# Designing a minibinder against a Streptomyces TIGR02391 family protein

A tryptophan marks one end of the binding site on this TIGR02391 family protein from Streptomyces. From there, a largely hydrophobic surface runs across neighboring helices toward a patch of acidic residues. All structures here are computed, and every effect on binding reflects how a prediction rates the interface, with nothing measured.

Target sequence: MLGTAARVAEQPDRGSASGHLRRAYTAAYALHPEPGRAYSEAIKAVECAAHATVEPNNTKATLGTMLTQLRQHPGQWVVALPGTTGVEGENVVYAMASLLWKGQTSRHGAQQPTREETADEARMAVDLATSLVRWFADGAVRRR

Starting binder, 87 residues: MSEYDEIFEDIAKRLKMLDPRVEARRYEKDGDFIFEFTLPKDESNKAKLMIAAAAAHLINGKPRASLEVEETPDRTILRIILFKKSN

Predicted complex (target, then binder):
């Protein structure tokens, strides 16, 4: 019997991003949502997608450290989002990633919302993360 | 009523359900349409996330769009800008 070791095709550079994003969607949209998991996976997806562009030499990079890079190096980024480019695009990417990052931190001290409100928040975070992942994966954000 | 009016009303309605203290208005400036949301300073990030997610969907949906964030001592203002269409 000929054994075939099929090479498992690695997903593109964004494979870990894809896996995290799928887990985020599953957690956010399941019949019994897991909003905390959904939010955490959404952030990890963005981290994986942005890592090669923003902090390729930091294996411990987080969205927080990458936000610092984006803020400290204005003008070093070429941004071409579908609806906006240049400095406006840099500002959009920074603002959205910052809101996502700060939202994770806020959840530890947040008031106890209803289950539906918590799930809606996580879905918004997953939706936002989906756009950020897409933009980084498509090369809409590059370093000059 | 423009298609943007319906989009604005949907966003504003959903935001008010999350936090009724959110103030929402729309206006035109230099041919651009502006959706402006004013949040109390003690607002958690959930309303901001919804506005950002809506802006990202608009950017990806191919109206020319962007997002501005203005922090003042008293409030946070987020603006979704829908740029004037060419032709």
């Amino acid at each position: 019997m000929l054994g075939t070791a099929a090479r498992v095709a690695e997903q593109p550079d964004r494979g870990s991003a894809s896996g995290h994003l799928r887990r985020a969607y599953t957690a956010a949209y399941a019949l019994h949502p897991e909003p905390g998991r959904a939010y955490s996976e959404a952030i990890k997806a963005v981290e994986c997608a942005a890592h090669a562009t923003v902090e390729p030499n930091n294996t411990k990079a987080t969205l927080g450290t990458m936000l610092t890079q984006l803020r400290q190096h204005p003008g070093q980024w070429v941004v071409a989002l579908p609806g906006t480019t240049g400095v406006e695009g840099e500002n959009v990417v920074y603002a959205m990633a910052s809101l996502l990052w700060k939202g994770q931190t806020s959840r530890h001290g947040a008031q106890q919302p209803t289950r539906e409100e918590t799930a809606d928040e996580a879905r918004m975070a997953v939706d936002l993360a989906t756009s950020l992942v897409r933009w980084f994966a498509d090369g809409a954000v590059r370093r000059r | 009523m423009s298609e943007y009016d319906e989009i604005f009303e949907d966003i504003a309605k959903r935001l008010k359900m999350l936090d009724p203290r959110v103030e929402a208005r729309r206006y035109e400036k230099d041919g651009d349409f502006i959706f402006e949301f004013t949040l109390p300073k003690d607002e958690s990030n959930k309303a901001k996330l919804m506005i950002a997610a809506a802006a990202a969907h608009l950017i990806n949906g191919k109206p020319r769009a962007s997002l501005e964030v203005e922090e003042t001592p008293d409030r946070t203002i987020l603006r979704i800008i829908l740029f004037k269409k060419s032709n």

The binder lays its second helix along this surface. Its Leu49, Ala52 and Ala53 cover target residues including Leu99 and Leu128, while its Ala56, Ile59 and Asn60 gather around the tryptophan, Trp135. Each round mutates the baseline, meaning the best design so far, and is compared with it.

## Round 1: S66F

Binder Ser66, on the third strand, only grazes target Thr84 and Val92. With phenylalanine there, the predicted effect is strongly negative, and the mutation is dropped. The ring does rest against target Glu88 and Val92, but it may be too bulky for this spot or may shield the glutamate from water.

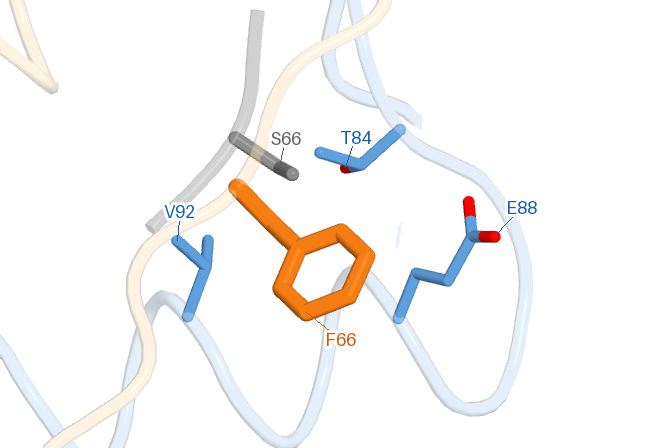
S66F near target Thr84, Glu88 and Val92, with the old side chain gray, the new one orange and target residues blue. In every panel, a dashed line is a polar contact in that particular model; the text goes by what most predictions agree on, which may be fewer bonds.

## Round 2: A65G

Binder Ala65, on the same strand, lightly touches target Gly83 and Thr84. The glycine variant comes out behind in the prediction and is not kept. Its backbone hydrogen-bonds to Thr84, but binder Leu18 loses target Met124 and binder Ile59 loses target Pro82. Glycine's flexibility may loosen the strand.

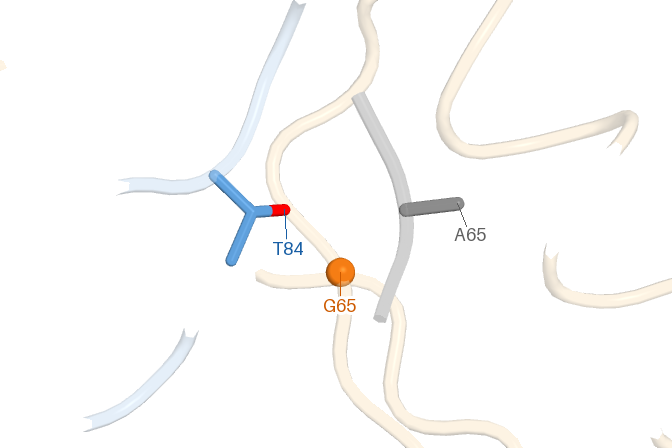
A65G beside target Thr84.

## Round 3: L18F + A53I

Binder Leu18, on the first helix, lies against target Met124, and Ala53, on the second, against target Leu128. The predicted effect of enlarging both is strongly negative, so the baseline stays. No reliable bound arrangement emerges. A branched isoleucine might push the helix off the target, though the phenylalanine could also be responsible.

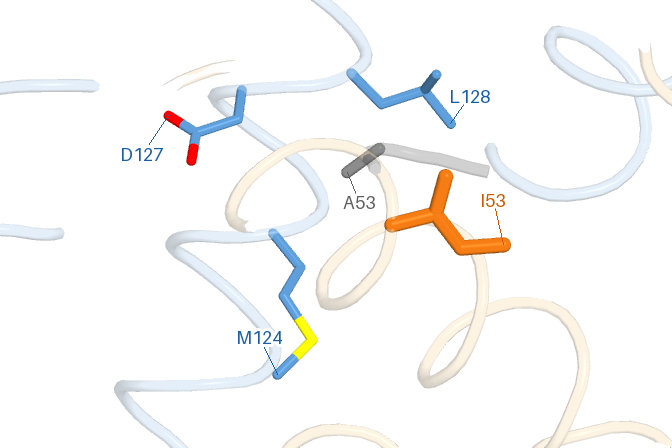
A53I overlaid on the earlier design's pose, with target Met124, Asp127 and Leu128.

## Round 4: K46F + L78F

Binder Lys46, early in the second helix, contacts target Glu121, while Leu78, on the fourth strand, has no lasting target contact. The pair comes out about level in the prediction and is not adopted. Phe46 spreads over target Asp120, Glu121 and Met124, and Phe78 skims target Leu99. Binder Leu18 and Met50 both lose Met124, which may offset the new packing.

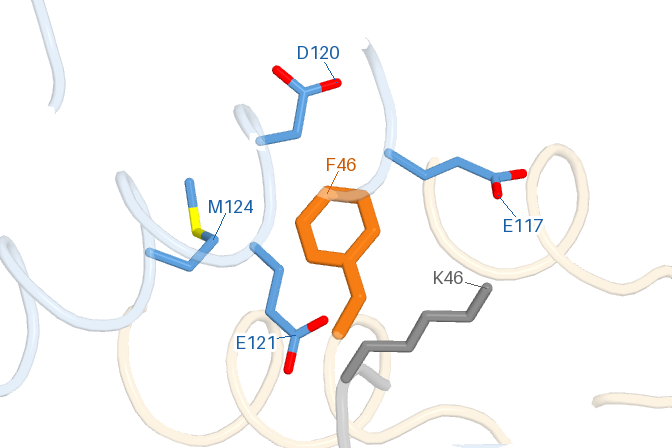
K46F among target Glu117, Asp120, Glu121 and Met124.

## Round 5: A53G + H57N

Binder Ala53 rests on target Leu128, and His57, a turn further along, brushes target Asp127. The predicted effect is neutral, leaving the baseline as it is. Gly53 only just reaches Leu128 and Asn57 finds no consistent partner. Binder Lys46 and Leu49 pick up target Met124, perhaps compensating.

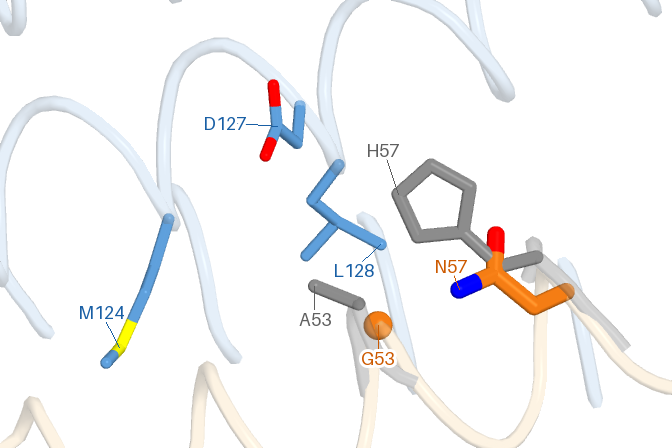
A53G + H57N opposite target Met124, Asp127 and Leu128.

## Round 6: N60H

Binder Asn60, at the end of the second helix, hydrogen-bonds to target Ser131 and Trp135 and also leans on the tryptophan. Histidine comes out far behind in the prediction and is discarded. It touches target Arg134 and Trp135 but makes neither hydrogen bond, and binder Ala56 loses Trp135. The compact amide probably has a geometry that the ring cannot reproduce.

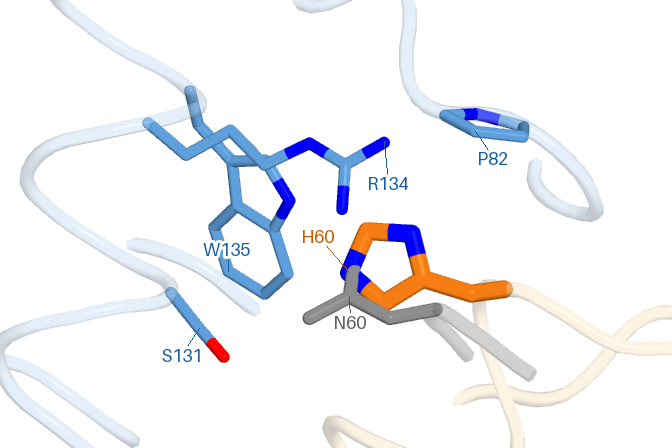
N60H with target Pro82, Ser131, Arg134 and Trp135.

## Round 7: L49S + M50W

Binder Leu49 nestles against target Tyr39, Leu99 and Leu100, and its neighbor Met50 covers target Met124. The predicted effect is strongly negative, and neither mutation is kept. The variant has no dependable placement on the target. Serine presumably leaves a hydrophobic hollow unfilled, and tryptophan may crowd the helix, but the two effects cannot be separated.

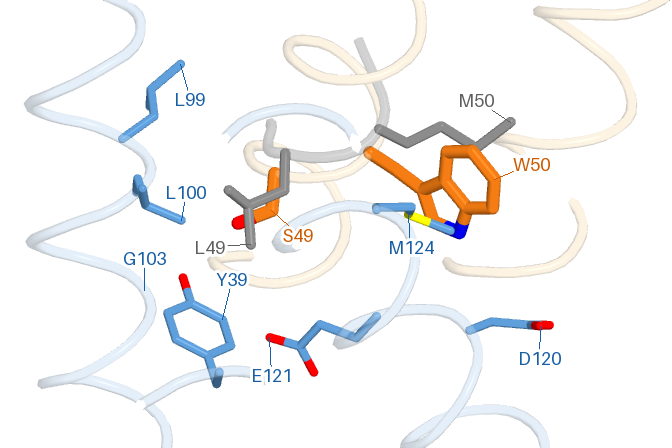
L49S + M50W overlaid on the earlier design's pose, with target Tyr39, Leu99, Leu100 and Met124.

## Round 8: K46L

Binder Lys46 sits against target Glu121. Leucine in its place comes out ahead in the prediction and becomes the baseline. Leu46 contacts target Asp120, Glu121 and Met124. Elsewhere, binder Leu49 gains Met124, His57 hydrogen-bonds to target Asp127, and Asn45 shifts its hydrogen bond from the backbone of target Leu99 to that of Gly103. The gain may reflect better seating of the whole helix more than any special need for leucine.

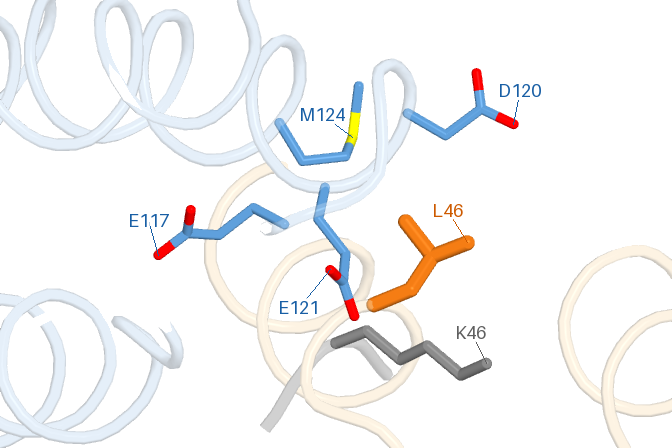
K46L among target Glu117, Asp120, Glu121 and Met124.

## Round 9: P63V + F83Y

Both positions lie in binder loops: Pro63 grazes target Pro82, Gly83 and Thr84, and Phe83 rests on target Glu88. The predicted effect is positive, and both mutations are carried forward. Val63 remains peripheral and Tyr83 still lies on Glu88, so local contacts explain little. Further away, binder Asn45 trades its bond to target Gly103 for bonds to Tyr39 and Glu121. Neither mutation can be credited alone.

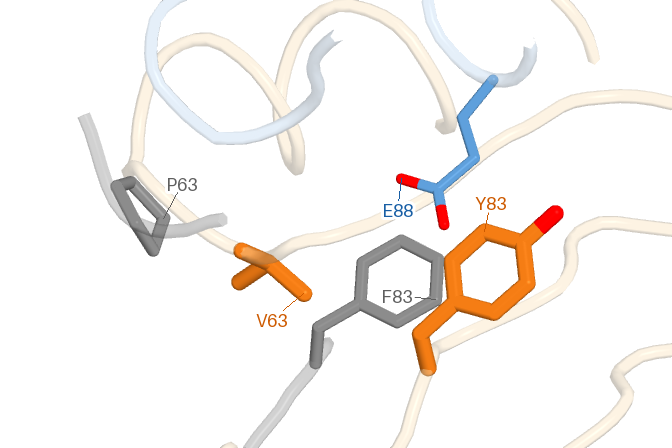
P63V + F83Y, shown with target Glu88.

## Round 10: R64Y

Binder Arg64, in the loop after the second helix, lies against target Gly83 and forms a salt bridge with target Glu88. With tyrosine, the design falls far behind in the prediction, so arginine stays. Tyr64 makes only slight contact with Gly83, and binder Asn45 loses target Glu121. The likely cause is that a neutral ring cannot replace the charge pair.

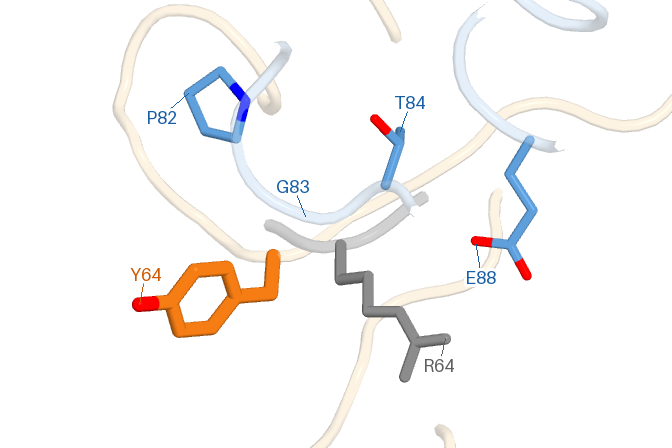
R64Y near target Pro82, Gly83, Thr84 and Glu88.

## Round 11: L46R

Binder Leu46 covers target Asp120, Glu121 and Met124. Arginine makes no clear difference in the prediction and is not taken up. It keeps these contacts and adds salt bridges to target Glu117 and Asp120. Such pairs may bring little net benefit if water already satisfies the charges well.

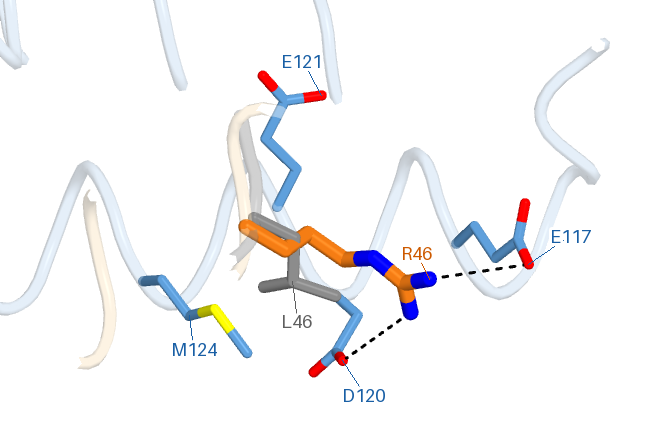
L46R among target Glu117, Asp120, Glu121 and Met124.

## Round 12: L46Q + V69I

Binder Leu46 contacts target Asp120, Glu121 and Met124, while Val69, on the third strand, skims target Ala95 and Leu99. The predicted effect is roughly nil, and the baseline is unchanged. Gln46 keeps the two acidic residues but loses Met124, and Ile69 settles onto Leu99. These changes could cancel, or both could be unimportant.

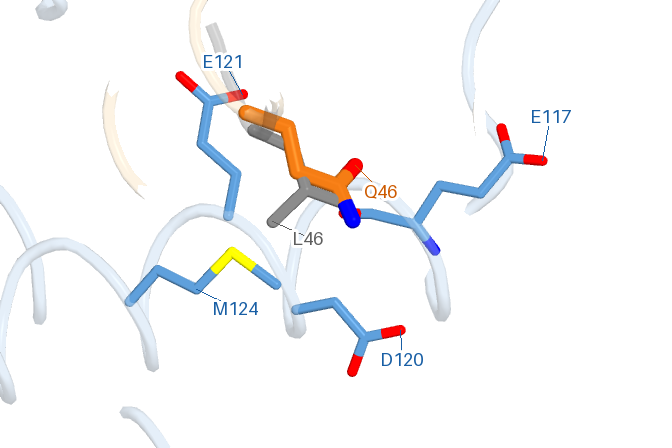
L46Q with target Glu117, Asp120, Glu121 and Met124.

## Round 13: A55I + R64M

Binder Ala55, on the second helix, just touches target Met96, and Arg64 contacts target Gly83 and pairs with Glu88. This variant comes out far behind in the prediction and is set aside. Ile55 only brushes target Val92. Met64 keeps Gly83 but cannot form the salt bridge. Together with R64Y, this suggests that the charge matters, although isoleucine may add a cost of its own.

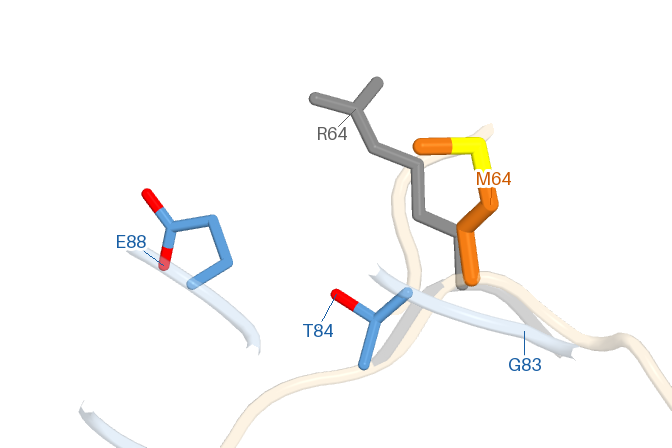
R64M near target Gly83, Thr84 and Glu88.

## Round 14: L18V + A53N

In this baseline, binder Leu18 has only a faint contact with target Glu117, and Ala53 rests on target Met124. The predicted effect is positive, and the double mutant becomes the baseline. Val18 has no persistent target contact. Asn53 hydrogen-bonds to the backbone of target Met124 and Leu128 and lies against Asp127 and Leu128. A small polar group plausibly suits this meeting of backbone and side chains, but its contribution is not isolated from that of L18V.

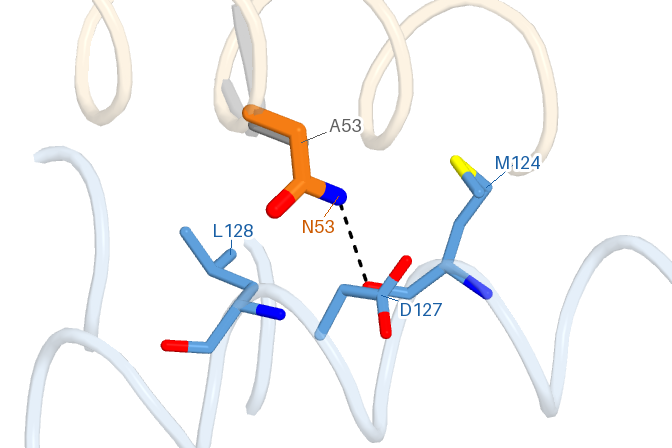
A53N opposite target Met124, Asp127 and Leu128.

## Round 15: N53S + L67F

Binder Asn53 bonds to the backbone of target Met124 and Leu128 and contacts Asp127, while Leu67, on the third strand, touches target Ala95. The variant draws level in the prediction and is not kept. Ser53 and binder His57 both hydrogen-bond to Asp127. Phe67 spans target Ala95, Met96 and Leu99, while binder Val69 loses Leu99. One set of contacts appears to substitute for another.

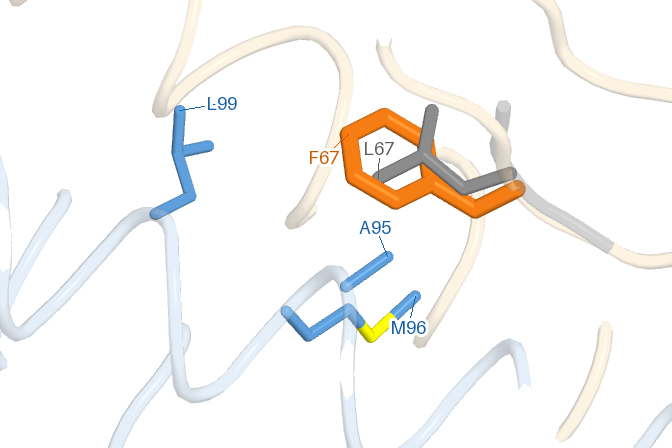
L67F against target Ala95, Met96 and Leu99.

## Round 16: S66G + L82V

Binder Ser66 grazes target Glu88 and Val92, and Leu82, on the fourth strand, has no regular target contact. The predicted effect is neutral, so the baseline stands. Gly66 still skims Val92, and Val82 stays out of the interface. Position 66 seems to tolerate losing its side chain better than gaining a large ring.

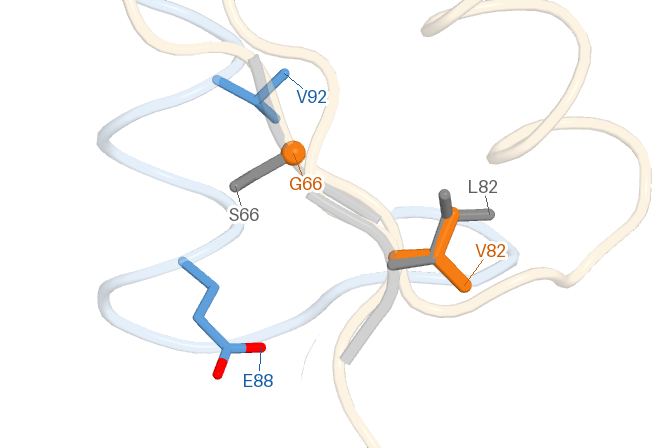
S66G + L82V, shown with target Glu88 and Val92.

## Round 17: I59S + K62Y

Binder Ile59 fits against target Leu81, Val92 and Trp135, and its backbone hydrogen-bonds to that of target Gly83. Lys62, in the following loop, rests on target Pro82. The predicted effect is strongly negative, and both mutations are dropped. Tyr62 keeps Pro82. Ser59 retains the backbone bond and Trp135 but loses Leu81 and Val92, and binder Asn60 loses its bond to target Ser131. An underfilled hydrophobic pocket is the likelier explanation, though tyrosine may contribute.

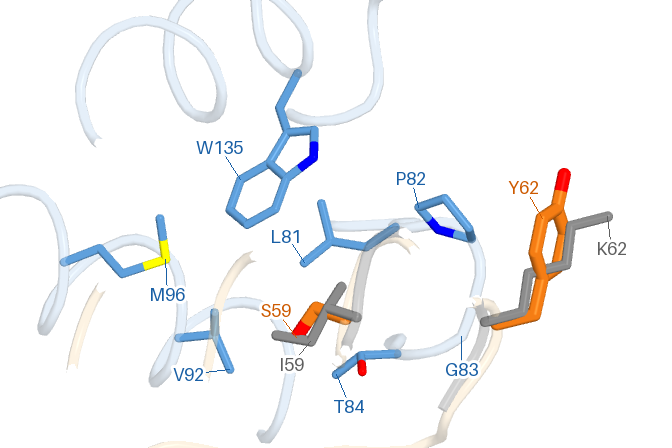
I59S + K62Y with target Leu81, Pro82, Gly83, Val92 and Trp135.

## Round 18: A56V + I59Q

Binder Ala56 contacts target Met96 and Trp135, next to Ile59 with its Leu81, Val92 and Trp135 contacts and backbone bond to Gly83. The pair lands far behind in the prediction and is not retained. Val56 keeps alanine's partners, but Gln59 exchanges isoleucine's for a hydrogen bond to target Thr84. Binder Asn60 loses its bonds to target Ser131 and Trp135. A polar residue again seems ill suited to position 59, and valine's extra bulk may also displace the helix.

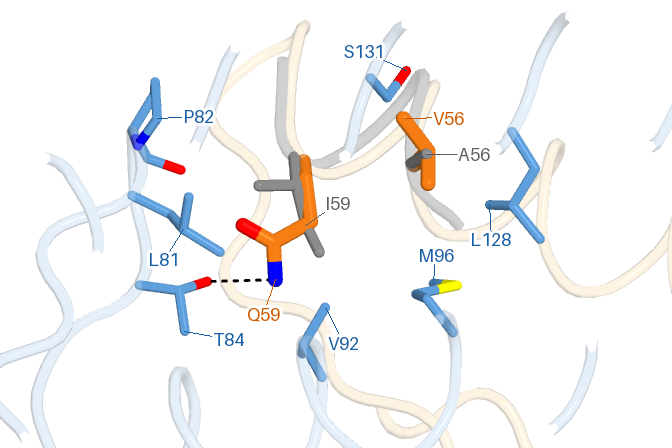
A56V + I59Q with target Leu81, Thr84, Val92, Met96 and Ser131.

## Round 19: L46Q

Binder Leu46 still lies on target Asp120, Glu121 and Met124. Glutamine, this time on its own, comes out about even in the prediction, and leucine is retained. Gln46 again keeps the acidic residues and gives up Met124, and binder Asn60 loses its bond to target Ser131. With arginine and glutamine both matching leucine, hydrophobicity alone is unlikely to explain the earlier gain over lysine.

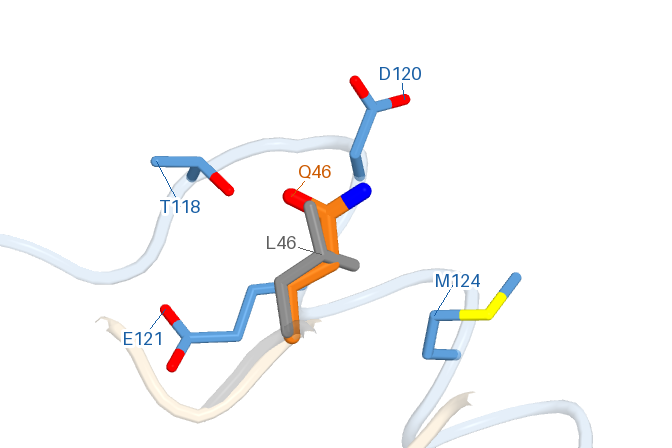
L46Q with target Thr118, Asp120, Glu121 and Met124.

## The resulting design

The best design comes from round 14 and carries L18V + K46L + A53N + P63V + F83Y. In the prediction it comes out far ahead of the starting binder, with a confidently modelled interface.

Final sequence: MSEYDEIFEDIAKRLKMVDPRVEARRYEKDGDFIFEFTLPKDESNLAKLMIANAAAHLINGKVRASLEVEETPDRTILRIILYKKSN

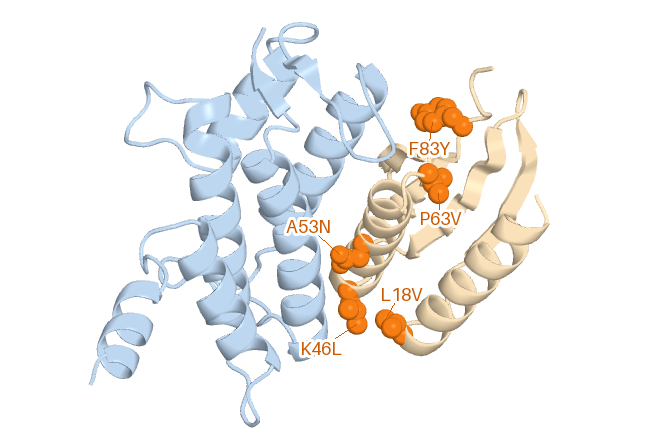
The final complex, with the target pale blue, the binder pale orange and side chains that differ from the start as orange spheres.

## What this target wants from a binder

The predictions favor a closely seated helix anchored beside target Trp135. There, binder position 59 appears to need a hydrophobic side chain such as isoleucine to meet target Leu81 and Val92, and position 60 an asparagine to bond with target Ser131 and Trp135. In the following loop, they favor Arg64 paired with target Glu88.

Along the helix, the favored design has Leu49 and Met50 against target Met124, with small alanines at 52 and 56 facing target Leu128 and Met96. A small polar residue, asparagine or perhaps serine, suits position 53, although the evidence comes from paired mutations. Position 46 is permissive, with leucine, arginine and glutamine faring alike.

The predictions argue against a large ring at 66, glycine at 65, histidine at 60 and neutral replacements at 64. With less certainty, they also disfavor polar residues at 49 or 59 and added hydrophobic bulk at 50, 53, 55 or 56. Extra contacts, even salt bridges, do not by themselves improve predicted binding, so the anchors around target Trp135 and Glu88 are worth preserving first.